Designing a minibinder against immunity protein 10

The target is immunity protein 10 of a polymorphic toxin system from Actinomycetes. The site is an acidic surface of loops, strands and a helical stretch, with hydrophobic side chains among the charges.

Target sequence: MVEFTARSFGFEEDEDDEVLEVGVAESADGGGVVLLIQRATYDPDEQDVNLGLDSYCLVSDGRTHYGGVVRAARVGEELQLDMSSEAADTLDLDARVRIRLDGPEEQVEVFFRGLRTVLDWGRSADRPEMVGF

Starting minibinder, 79 residues: MVSDEEYEEIRREVAEGRFERRIEDGSLGELSAEQLAEIFIENPEVFDEIILRLRRSGRLSQSRVYSIRREYRKLKRRR

Structure prediction before any mutation:
């Protein structure tokens, strides 16, 4: 199990790159353990499905895995992620990740709304169980 | 990271249907997302084939496919 406190976290839209992203980072400057989850801003078309682009993407330390969150839960200011073994291996993380969000309540609320927006998208087989947000 | 001269040569080769060598030697996968998107704007019929072959050979990550598709959409919007 991986546990850390995220001193940097948020939800951003990049209109030019057509990406929605939530992210956590252990250090306030964005260093340490970093986990990003991204999706496209638009619904997948047939080409996107054919190319495997109809799922969110997990990113950590330059490693990527499409899909792979099995369960995402909010407990207070803590994010609990359970990932498939394949996603954990690819990202060089444990399948169980627990992240305390160290920041203002309103920022935590924005993060979890963003997290649902990013995870509840694309092919249904990749959508996790989402609890408490 | 290829030179401008090598990029133009690859671009010409793809337009002529001669991209097999560039998949096998990996140079097509070394182009930027912007460069690949430009090639695919000009040659949309080979887009899926080239991407899937580079993926199958391990020359192209899925995140790069996303980046290429994103740049392609930007170029399509300019038309």
């Amino acid at each position: 199990m991986v546990e850390f406190t995220a001193r940097s976290f948020g939800f951003e839209e990049d209109e030019d790159d057509e990406v929605l992203e939530v992210g956590v980072a252990e250090s306030a400057d964005g260093g340490g353990v970093v986990l990003l989850i991204q999706r496209a801003t638009y619904d997948p078309d047939e080409q996107d499905v054919n190319l495997g682009l109809d799922s969110y993407c997990l990113v950590s330390d330059g490693r990527t895995h499409y899909g792979g969150v099995v369960r995402a839960a909010r407990v207070g200011e803590e994010l609990q992620l359970d990932m498939s073994s394949e996603a954990a291996d690819t990202l060089d993380l444990d399948a169980r990740v627990r992240i305390r969000l160290d920041g203002p309540e309103e920022q935590v609320e924005v993060f979890f709304r963003g997290l649902r927006t990013v995870l509840d998208w694309g092919r249904s087989a990749d959508r996790p169980e989402m609890v408490g947000f | 990271m290829v030179s401008d001269e090598e990029y133009e040569e690859i671009r010409r080769e793809v337009a002529e249907g001669r991209f097999e060598r560039r998949i096998e030697d990996g140079s097509l996968g070394e182009l930027s997302a912007e460069q690949l998107a430009e090639i695919f704007i000009e040659n949309p019929e080979v887009f899926d084939e080239i991407i899937l072959r580079l993926r199958r050979s391990g020359r192209l990550s899925q995140s790069r496919v996303y980046s290429i598709r994103r740049e392609y959409r930007k170029l399509k919007r300019r038309r």

At the start, the binder's helix 4 rests on target Gln47 and Leu51. Its helix 5 covers target Leu53 and offers positive side chains to target Asp17, Glu18, Asp45 and Asp48. Every structure and binding effect described here is computed rather than measured. Each design makes one or more swaps in the parent, the best binder so far, and is compared with it.

1. Problem: What does histidine in place of Gln62 do in the binder's helix 5? Solution: It underperforms in silico, and the parent stays. Glutamine hydrogen-bonds to the backbone of target Leu51 and Gly52 and lies against target Tyr66. A rigid ring may reproduce those bonds poorly, but the variant cannot be placed reliably enough to tell.

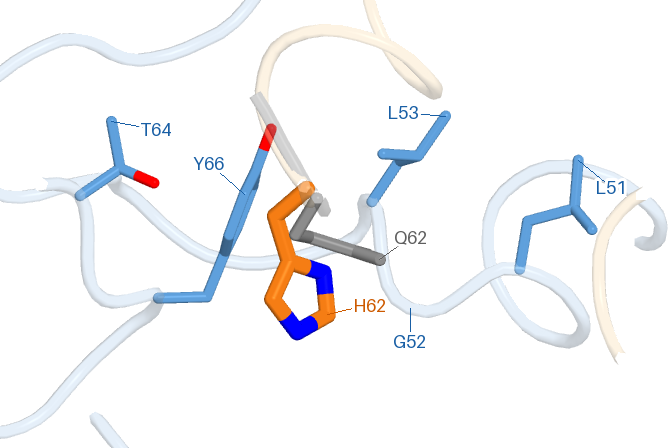
Histidine (orange) in place of binder Gln62 (gray), with target Leu51, Gly52 and Tyr66 in blue. Throughout, dashed lines are the polar contacts of just the one model drawn; a bond that most other predictions lack is treated as absent in the text.

2. Problem: How does the binder fare with proline in place of Phe47, in helix 4? Solution: The swap is predicted to be severely damaging and is dropped. Phenylalanine leans on target Gln47, whereas the variant has no dependable pose. Proline removes the aromatic surface and, lacking a backbone NH, may also disturb the helix.

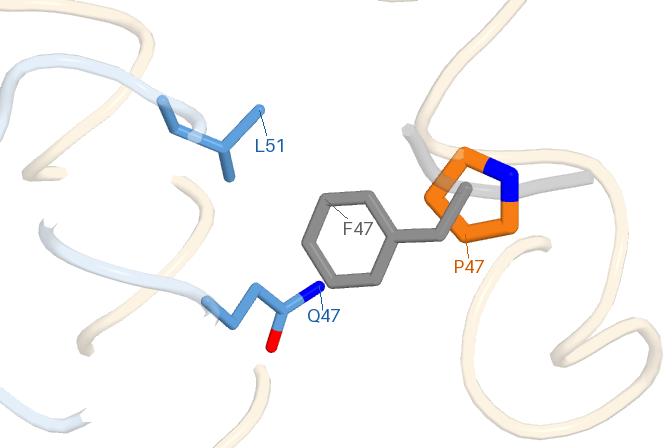
Proline in place of binder Phe47, overlaid on the parent's pose beside target Gln47 and Leu51.

3. Problem: What follows from arginine in place of Glu71, in binder helix 5? Solution: This is expected to reduce affinity, so glutamate remains. It makes no lasting contact with the target, and the variant's placement is uncertain, so contacts do not explain the result.

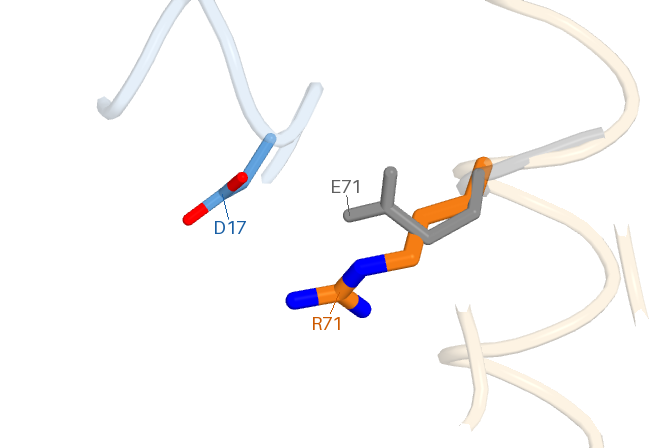
Arginine in place of binder Glu71, laid onto the parent's pose, with target Asp17.

4. Problem: What if the binder takes arginine in place of Glu9 (helix 1), valine in place of Ile50 (helix 4) and arginine in place of Lys74 (helix 5)? Solution: The combination is predicted to diminish binding and is set aside. Of the original residues, only Lys74 steadily engages the target, through a salt bridge to its Asp17. The new contacts are unclear, and no single swap can be blamed.

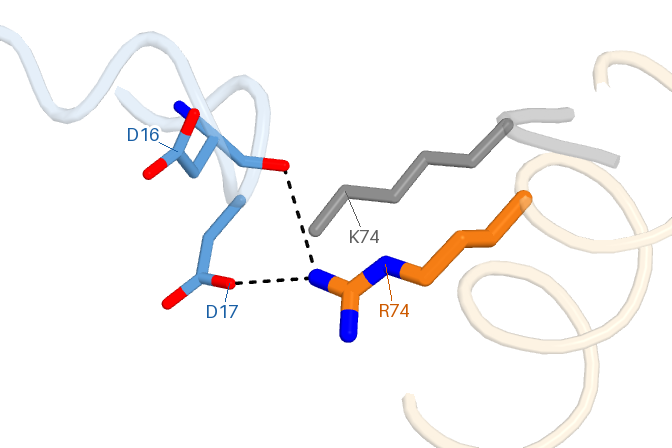
Arginine in place of binder Lys74, near target Asp16 and Asp17.

5. Problem: How does methionine in place of Leu52 affect binder helix 4? Solution: The modelled interface deteriorates, and leucine is retained. It nestles against target Leu51. Methionine is also hydrophobic, but its flexible, unbranched chain may fit less snugly, though no trustworthy pose is available to check this.

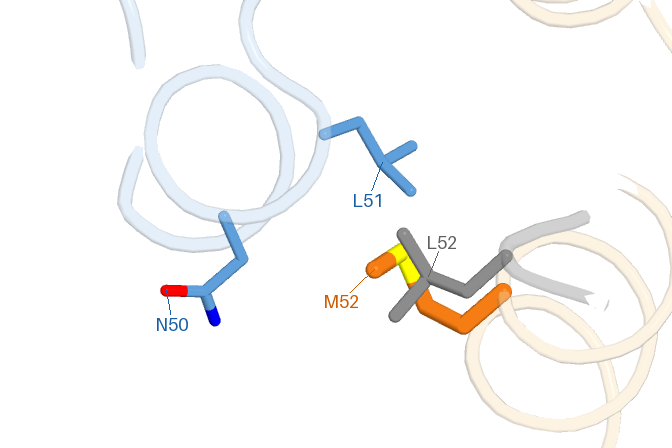
Methionine in place of binder Leu52, beside target Asn50 and Leu51.

6. Problem: What comes of aspartate in place of Ser61, in the binder loop before helix 5? Solution: The design outperforms the parent in silico and replaces it. Neither residue holds a contact with the target, but binder Arg55 gains a hydrogen bond to the backbone of target Leu51. Aspartate often stabilizes the start of a helix, so the benefit may be indirect.

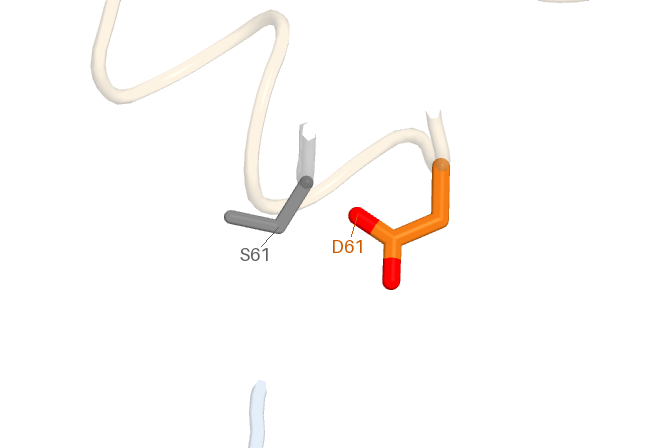
Aspartate in place of binder Ser61, with no target residue near enough to draw.

7. Problem: What is the effect of lysine in place of Arg69, in binder helix 5? Solution: It is predicted to boost binding greatly and is carried forward. Lysine keeps arginine's salt bridges to target Asp45 and Asp48, its hydrogen bond to target Gln47 and its packing on target Leu53, and also lies against that glutamine. Binder Ser63 gains a hydrogen bond to target Tyr66, while binder Lys74 loses its bridge to target Asp17 and binder Arg77 its bond to the target Asp16 backbone. The compact charged group may sit better between the acids, but the contacts hardly explain so large a gain.

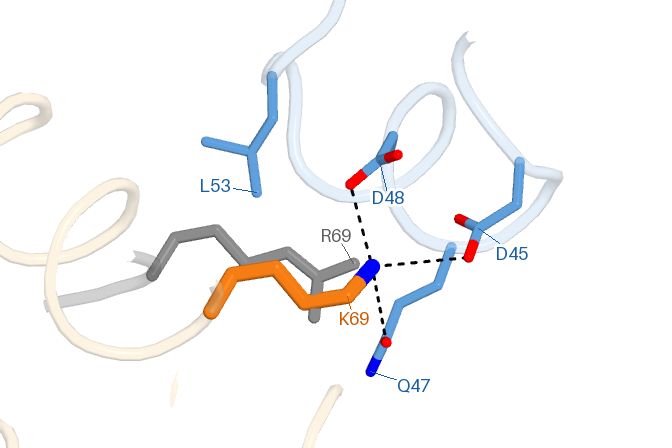
Lysine in place of binder Arg69, among target Asp45, Gln47, Asp48 and Leu53.

8. Problem: How does the binder respond to leucine in place of Phe47 and histidine in place of Asp48 (helix 4), plus tyrosine in place of Lys69 (helix 5)? Solution: It underperforms badly in silico and is discarded. In the parent, all three positions touch target Gln47, and binder Asp48 also meets target Leu51. The variant finds no convincing pose. Tyrosine cannot supply lysine's salt bridges, a plausible cause that this design does not isolate.

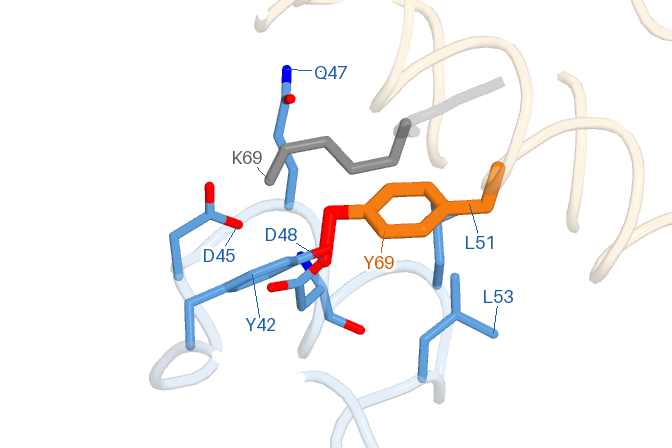
Tyrosine in place of binder Lys69, with target Tyr42, Asp45, Gln47 and Asp48.

9. Problem: What does histidine in place of Gln62 do in helix 5 of the current parent? Solution: Again it is expected to reduce affinity, and glutamine stays. Histidine still rests on target Tyr66 and bonds to it through its own backbone, but the hydrogen bond to the target Gly52 backbone disappears. Binder Asp48 also leaves target Leu51, and binder Ser63 loses its bond to target Tyr66. Together these losses probably outweigh the new bond.

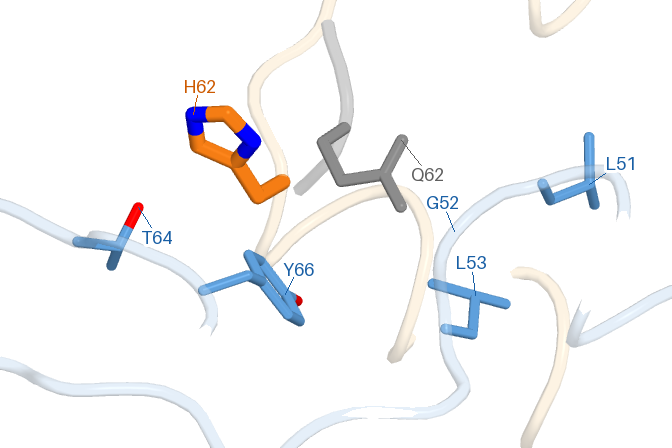
Histidine in place of binder Gln62, next to target Gly52, Thr64 and Tyr66.

10. Problem: What about asparagine in place of Ser63 and arginine in place of Lys69, both in binder helix 5? Solution: The pair is predicted to be damaging and is not kept. Serine hydrogen-bonds to target Thr64 and Tyr66, while asparagine only rests against the threonine. Arginine matches lysine's contacts. Binder Tyr66 loses its bonds to the target backbone, although binder Gln62 and Val65 gain contacts with target Leu51. Design 7 suggests that arginine contributes to the decline, leaving asparagine's share unknown.

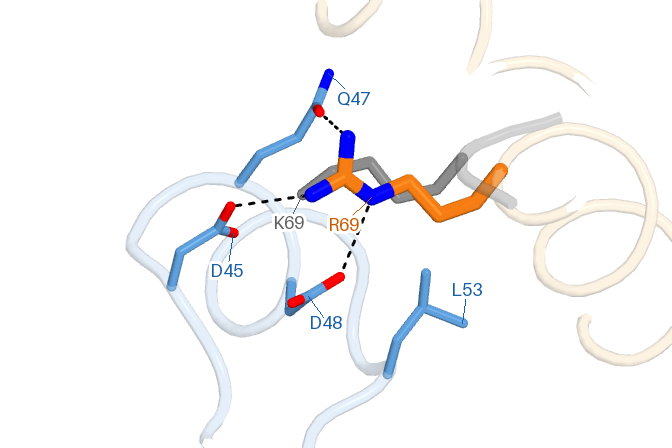
Arginine in place of binder Lys69, facing target Asp45, Gln47, Asp48 and Leu53.

11. Problem: How does methionine in place of Arg77 fare, near the end of binder helix 5? Solution: The modelled interface deteriorates sharply, so arginine stays. Its salt bridge to target Glu18 vanishes, and methionine finds no stable partner. Binder Ser63 and Tyr66 also lose hydrogen bonds, though the latter gains packing on target Val19. The charge pair may anchor this end of the helix and help align the rest.

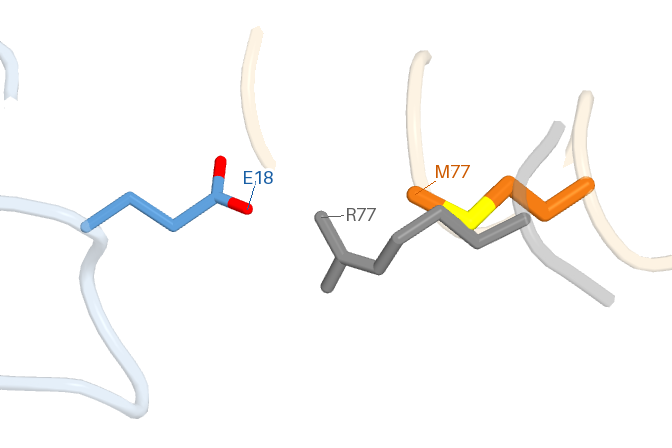
Methionine in place of binder Arg77, with target Glu18.

12. Problem: What happens with valine in place of Leu52 (binder helix 4) and asparagine in place of Lys69 (helix 5)? Solution: The swaps are predicted to diminish binding greatly, and the parent stands. Valine gives up leucine's contact with target Leu51. Asparagine still touches target Leu53 and bonds to target Tyr42, but loses the salt bridges and the contact with target Gln47, as neighbouring contacts rearrange. Shorter reach and lost charge could both matter.

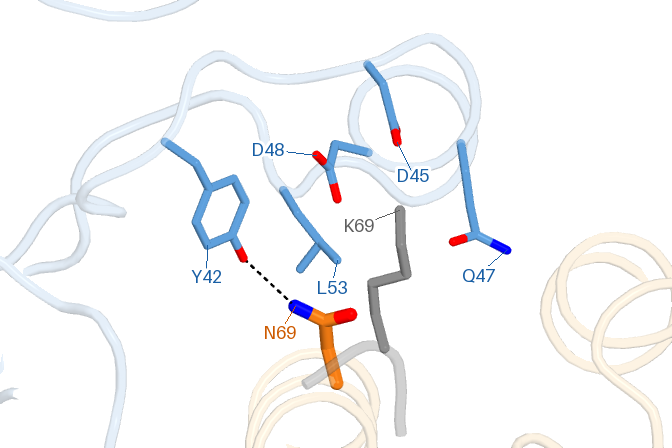
Asparagine in place of binder Lys69, with target Tyr42, Asp45, Asp48 and Leu53.

13. Problem: What if the binder carries histidine in place of Asp48 (helix 4), with threonine in place of Ser63 and methionine in place of Arg77 (helix 5)? Solution: It falls far below the parent in silico and is dropped. The original residues bond to target Gln47, to target Thr64 and Tyr66, and to target Glu18, respectively. No reliable pose emerges. Methionine alone is costly in design 11 and may account for much of this loss.

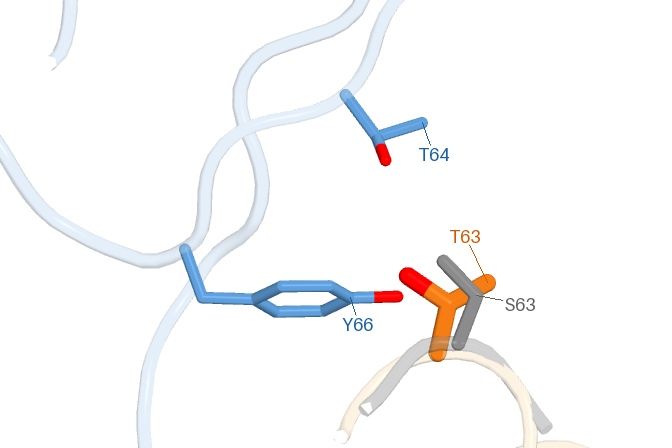
Threonine in place of binder Ser63, superimposed on the parent's pose by target Thr64 and Tyr66.

14. Problem: How do arginine in place of Gln62 and arginine in place of Tyr72 affect binder helix 5? Solution: They are expected to reduce affinity substantially, and neither is kept. Glutamine contacts target Gly52 and Tyr66, while binder Tyr72 only grazes target Gln47. With the variant's position unresolved, the cause is unclear, but extra positive charge does not appear automatically useful against this acidic site.

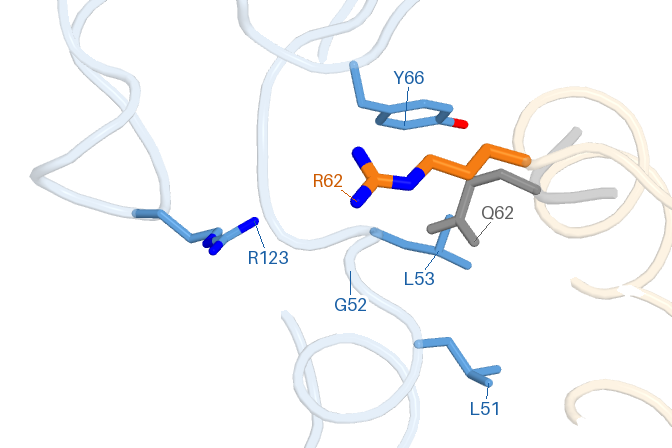
Arginine in place of binder Gln62, with target Gly52, Tyr66 and Arg123.

15. Problem: What results from valine in place of Ile51 (binder helix 4), with leucine in place of Gln62 and methionine in place of Arg73 (helix 5)? Solution: The set is predicted to be tolerated, about level with the parent, which stays. Valine keeps the contact with target Leu51. Leucine loses the bond to target Gly52 but packs against target Gln38, Arg39, Cys57 and Tyr66, its backbone bonding to the first and last. Methionine loses arginine's hold on target Glu18 and Tyr42. The binder shifts, bonding its Gly58 to target Thr64, so gains in the new pose may offset the losses.

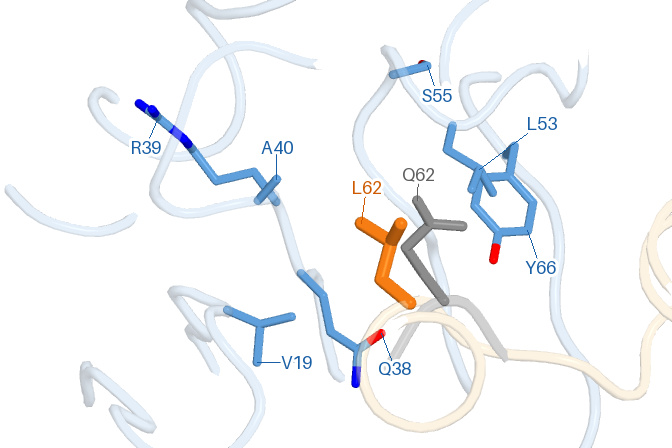
Leucine in place of binder Gln62, with the parent laid onto the new pose near target Gln38, Arg39 and Tyr66.

16. Problem: How does the binder fare with phenylalanine in place of Leu36 (helix 3), plus lysine in place of Arg64 and methionine in place of Tyr66 (helix 5)? Solution: The modelled interface improves greatly, making this the parent. Binder positions 36 and 64 have no persistent target contact before or after. Methionine gives up tyrosine's bonds to the backbone of target Leu53 and Ser55 and its packing on that leucine, settling against target Thr64 and Tyr66. Binder Gln62 and Val65 gain contacts with target Leu51, and binder Arg70 bonds to target Gln38, while binder Asp48 and Ser63 shed contacts. Flexible methionine may let the helix seat better, but credit belongs to the set.

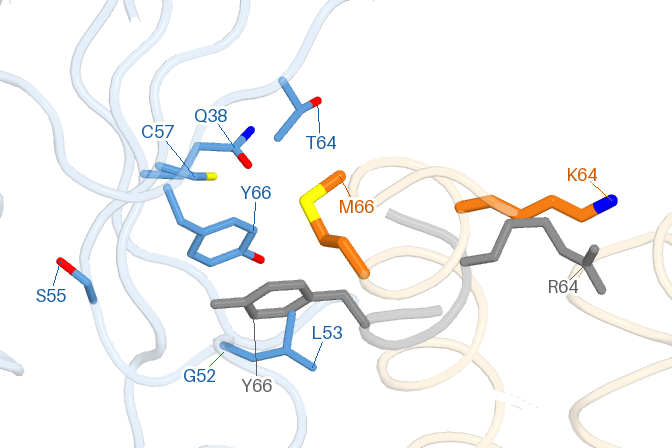
Methionine in place of binder Tyr66 and lysine in place of binder Arg64, with target Leu53, Thr64 and Tyr66.

17. Problem: What do valine in place of Ile51 (binder helix 4) and isoleucine in place of Leu60 (the following loop) do? Solution: They are predicted to be advantageous, and both are carried forward. Position 51 still touches target Leu51, and position 60 still has no steady target partner. Binder Asp48 gains a hydrogen bond to target Asn50, while binder Arg55 loses its bond to the target Leu51 backbone. Helix 4 may be resettling, though neither swap is tested alone.

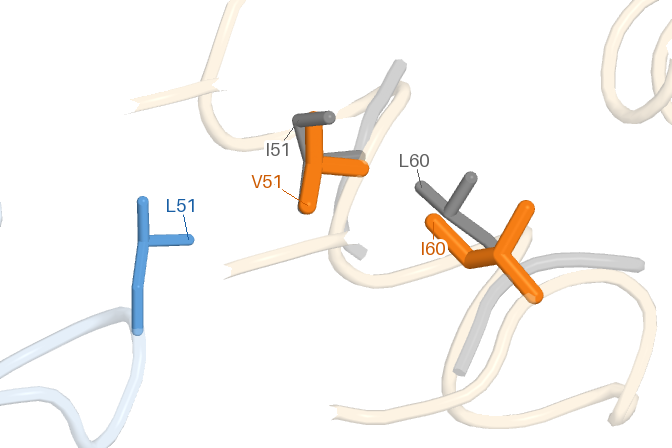
Valine in place of binder Ile51 and isoleucine in place of binder Leu60, with target Leu51.

18. Problem: What follows from glutamate in place of Asp48, in binder helix 4? Solution: Predicted binding is essentially unchanged, and the parent remains. Aspartate hydrogen-bonds to target Gln47 and Asn50. The longer glutamate keeps the latter bond and leans on the glutamine, apparently an even trade.

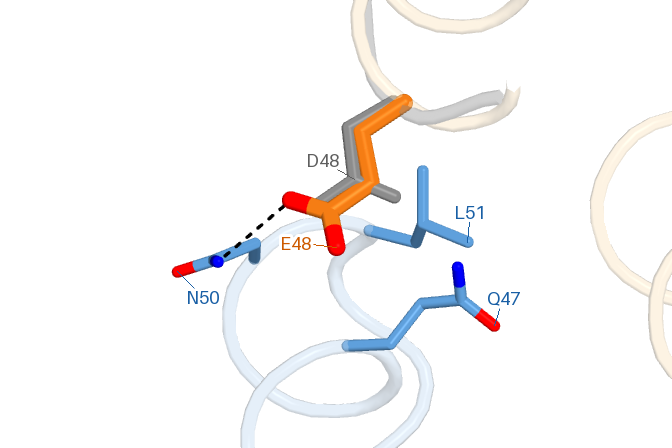
Glutamate in place of binder Asp48, beside target Gln47, Asn50 and Leu51.

19. Problem: What about threonine in place of Asp48 and isoleucine in place of Val51 (binder helix 4), with tyrosine in place of Arg73 (helix 5)? Solution: This design underperforms in silico and is not adopted. Threonine bonds to target Gln47 but loses target Asn50, and isoleucine still touches target Leu51. Tyrosine lies against target Glu18 and Tyr42 without arginine's salt bridge. The lost polar contacts may matter, but the swaps' effects cannot be separated.

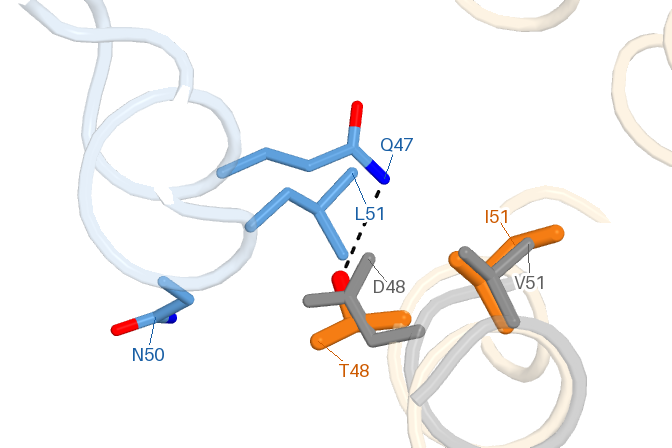
Threonine in place of binder Asp48 and isoleucine in place of binder Val51, with target Gln47, Asn50 and Leu51.

The overall best is design 17, which far outperforms the start in silico and has a confidently predicted interface. It carries Phe36, Val51, Ile60, Asp61, Lys64, Met66 and Lys69.

Final sequence: MVSDEEYEEIRREVAEGRFERRIEDGSLGELSAEQFAEIFIENPEVFDEIVLRLRRSGRIDQSKVMSIKREYRKLKRRR

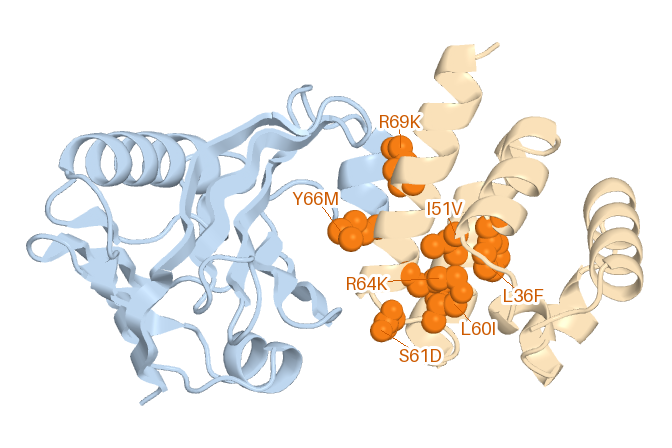
The final complex, with the target pale blue, the binder pale orange and side chains that differ from the start as orange spheres.

Against this target, the predictions favor well-placed positive charges along helix 5. Binder position 69 faces target Asp45 and Asp48 and does best with lysine. Binder Arg73 and Arg77 pair with target Glu18, and binder Lys74 with target Asp17.

They also favor hydrophobic cover for target Leu51 and Leu53, supplied by binder Val51, Leu52 and Val65, with binder Phe47 on target Gln47 and binder Met66 on target Thr64 and Tyr66. Hydrogen bonds complete the interface: binder Gln62 to the target backbone, binder Ser63 to target Thr64, and aspartate or glutamate at binder position 48 to target Asn50. Aspartate at binder position 61 is favored even without a steady contact.

The predictions argue against proline at binder position 47, methionine at 52 or 77, histidine at 62 and arginine at 71. Both designs that remove the charge at 69 also fare very poorly, although each carries other swaps.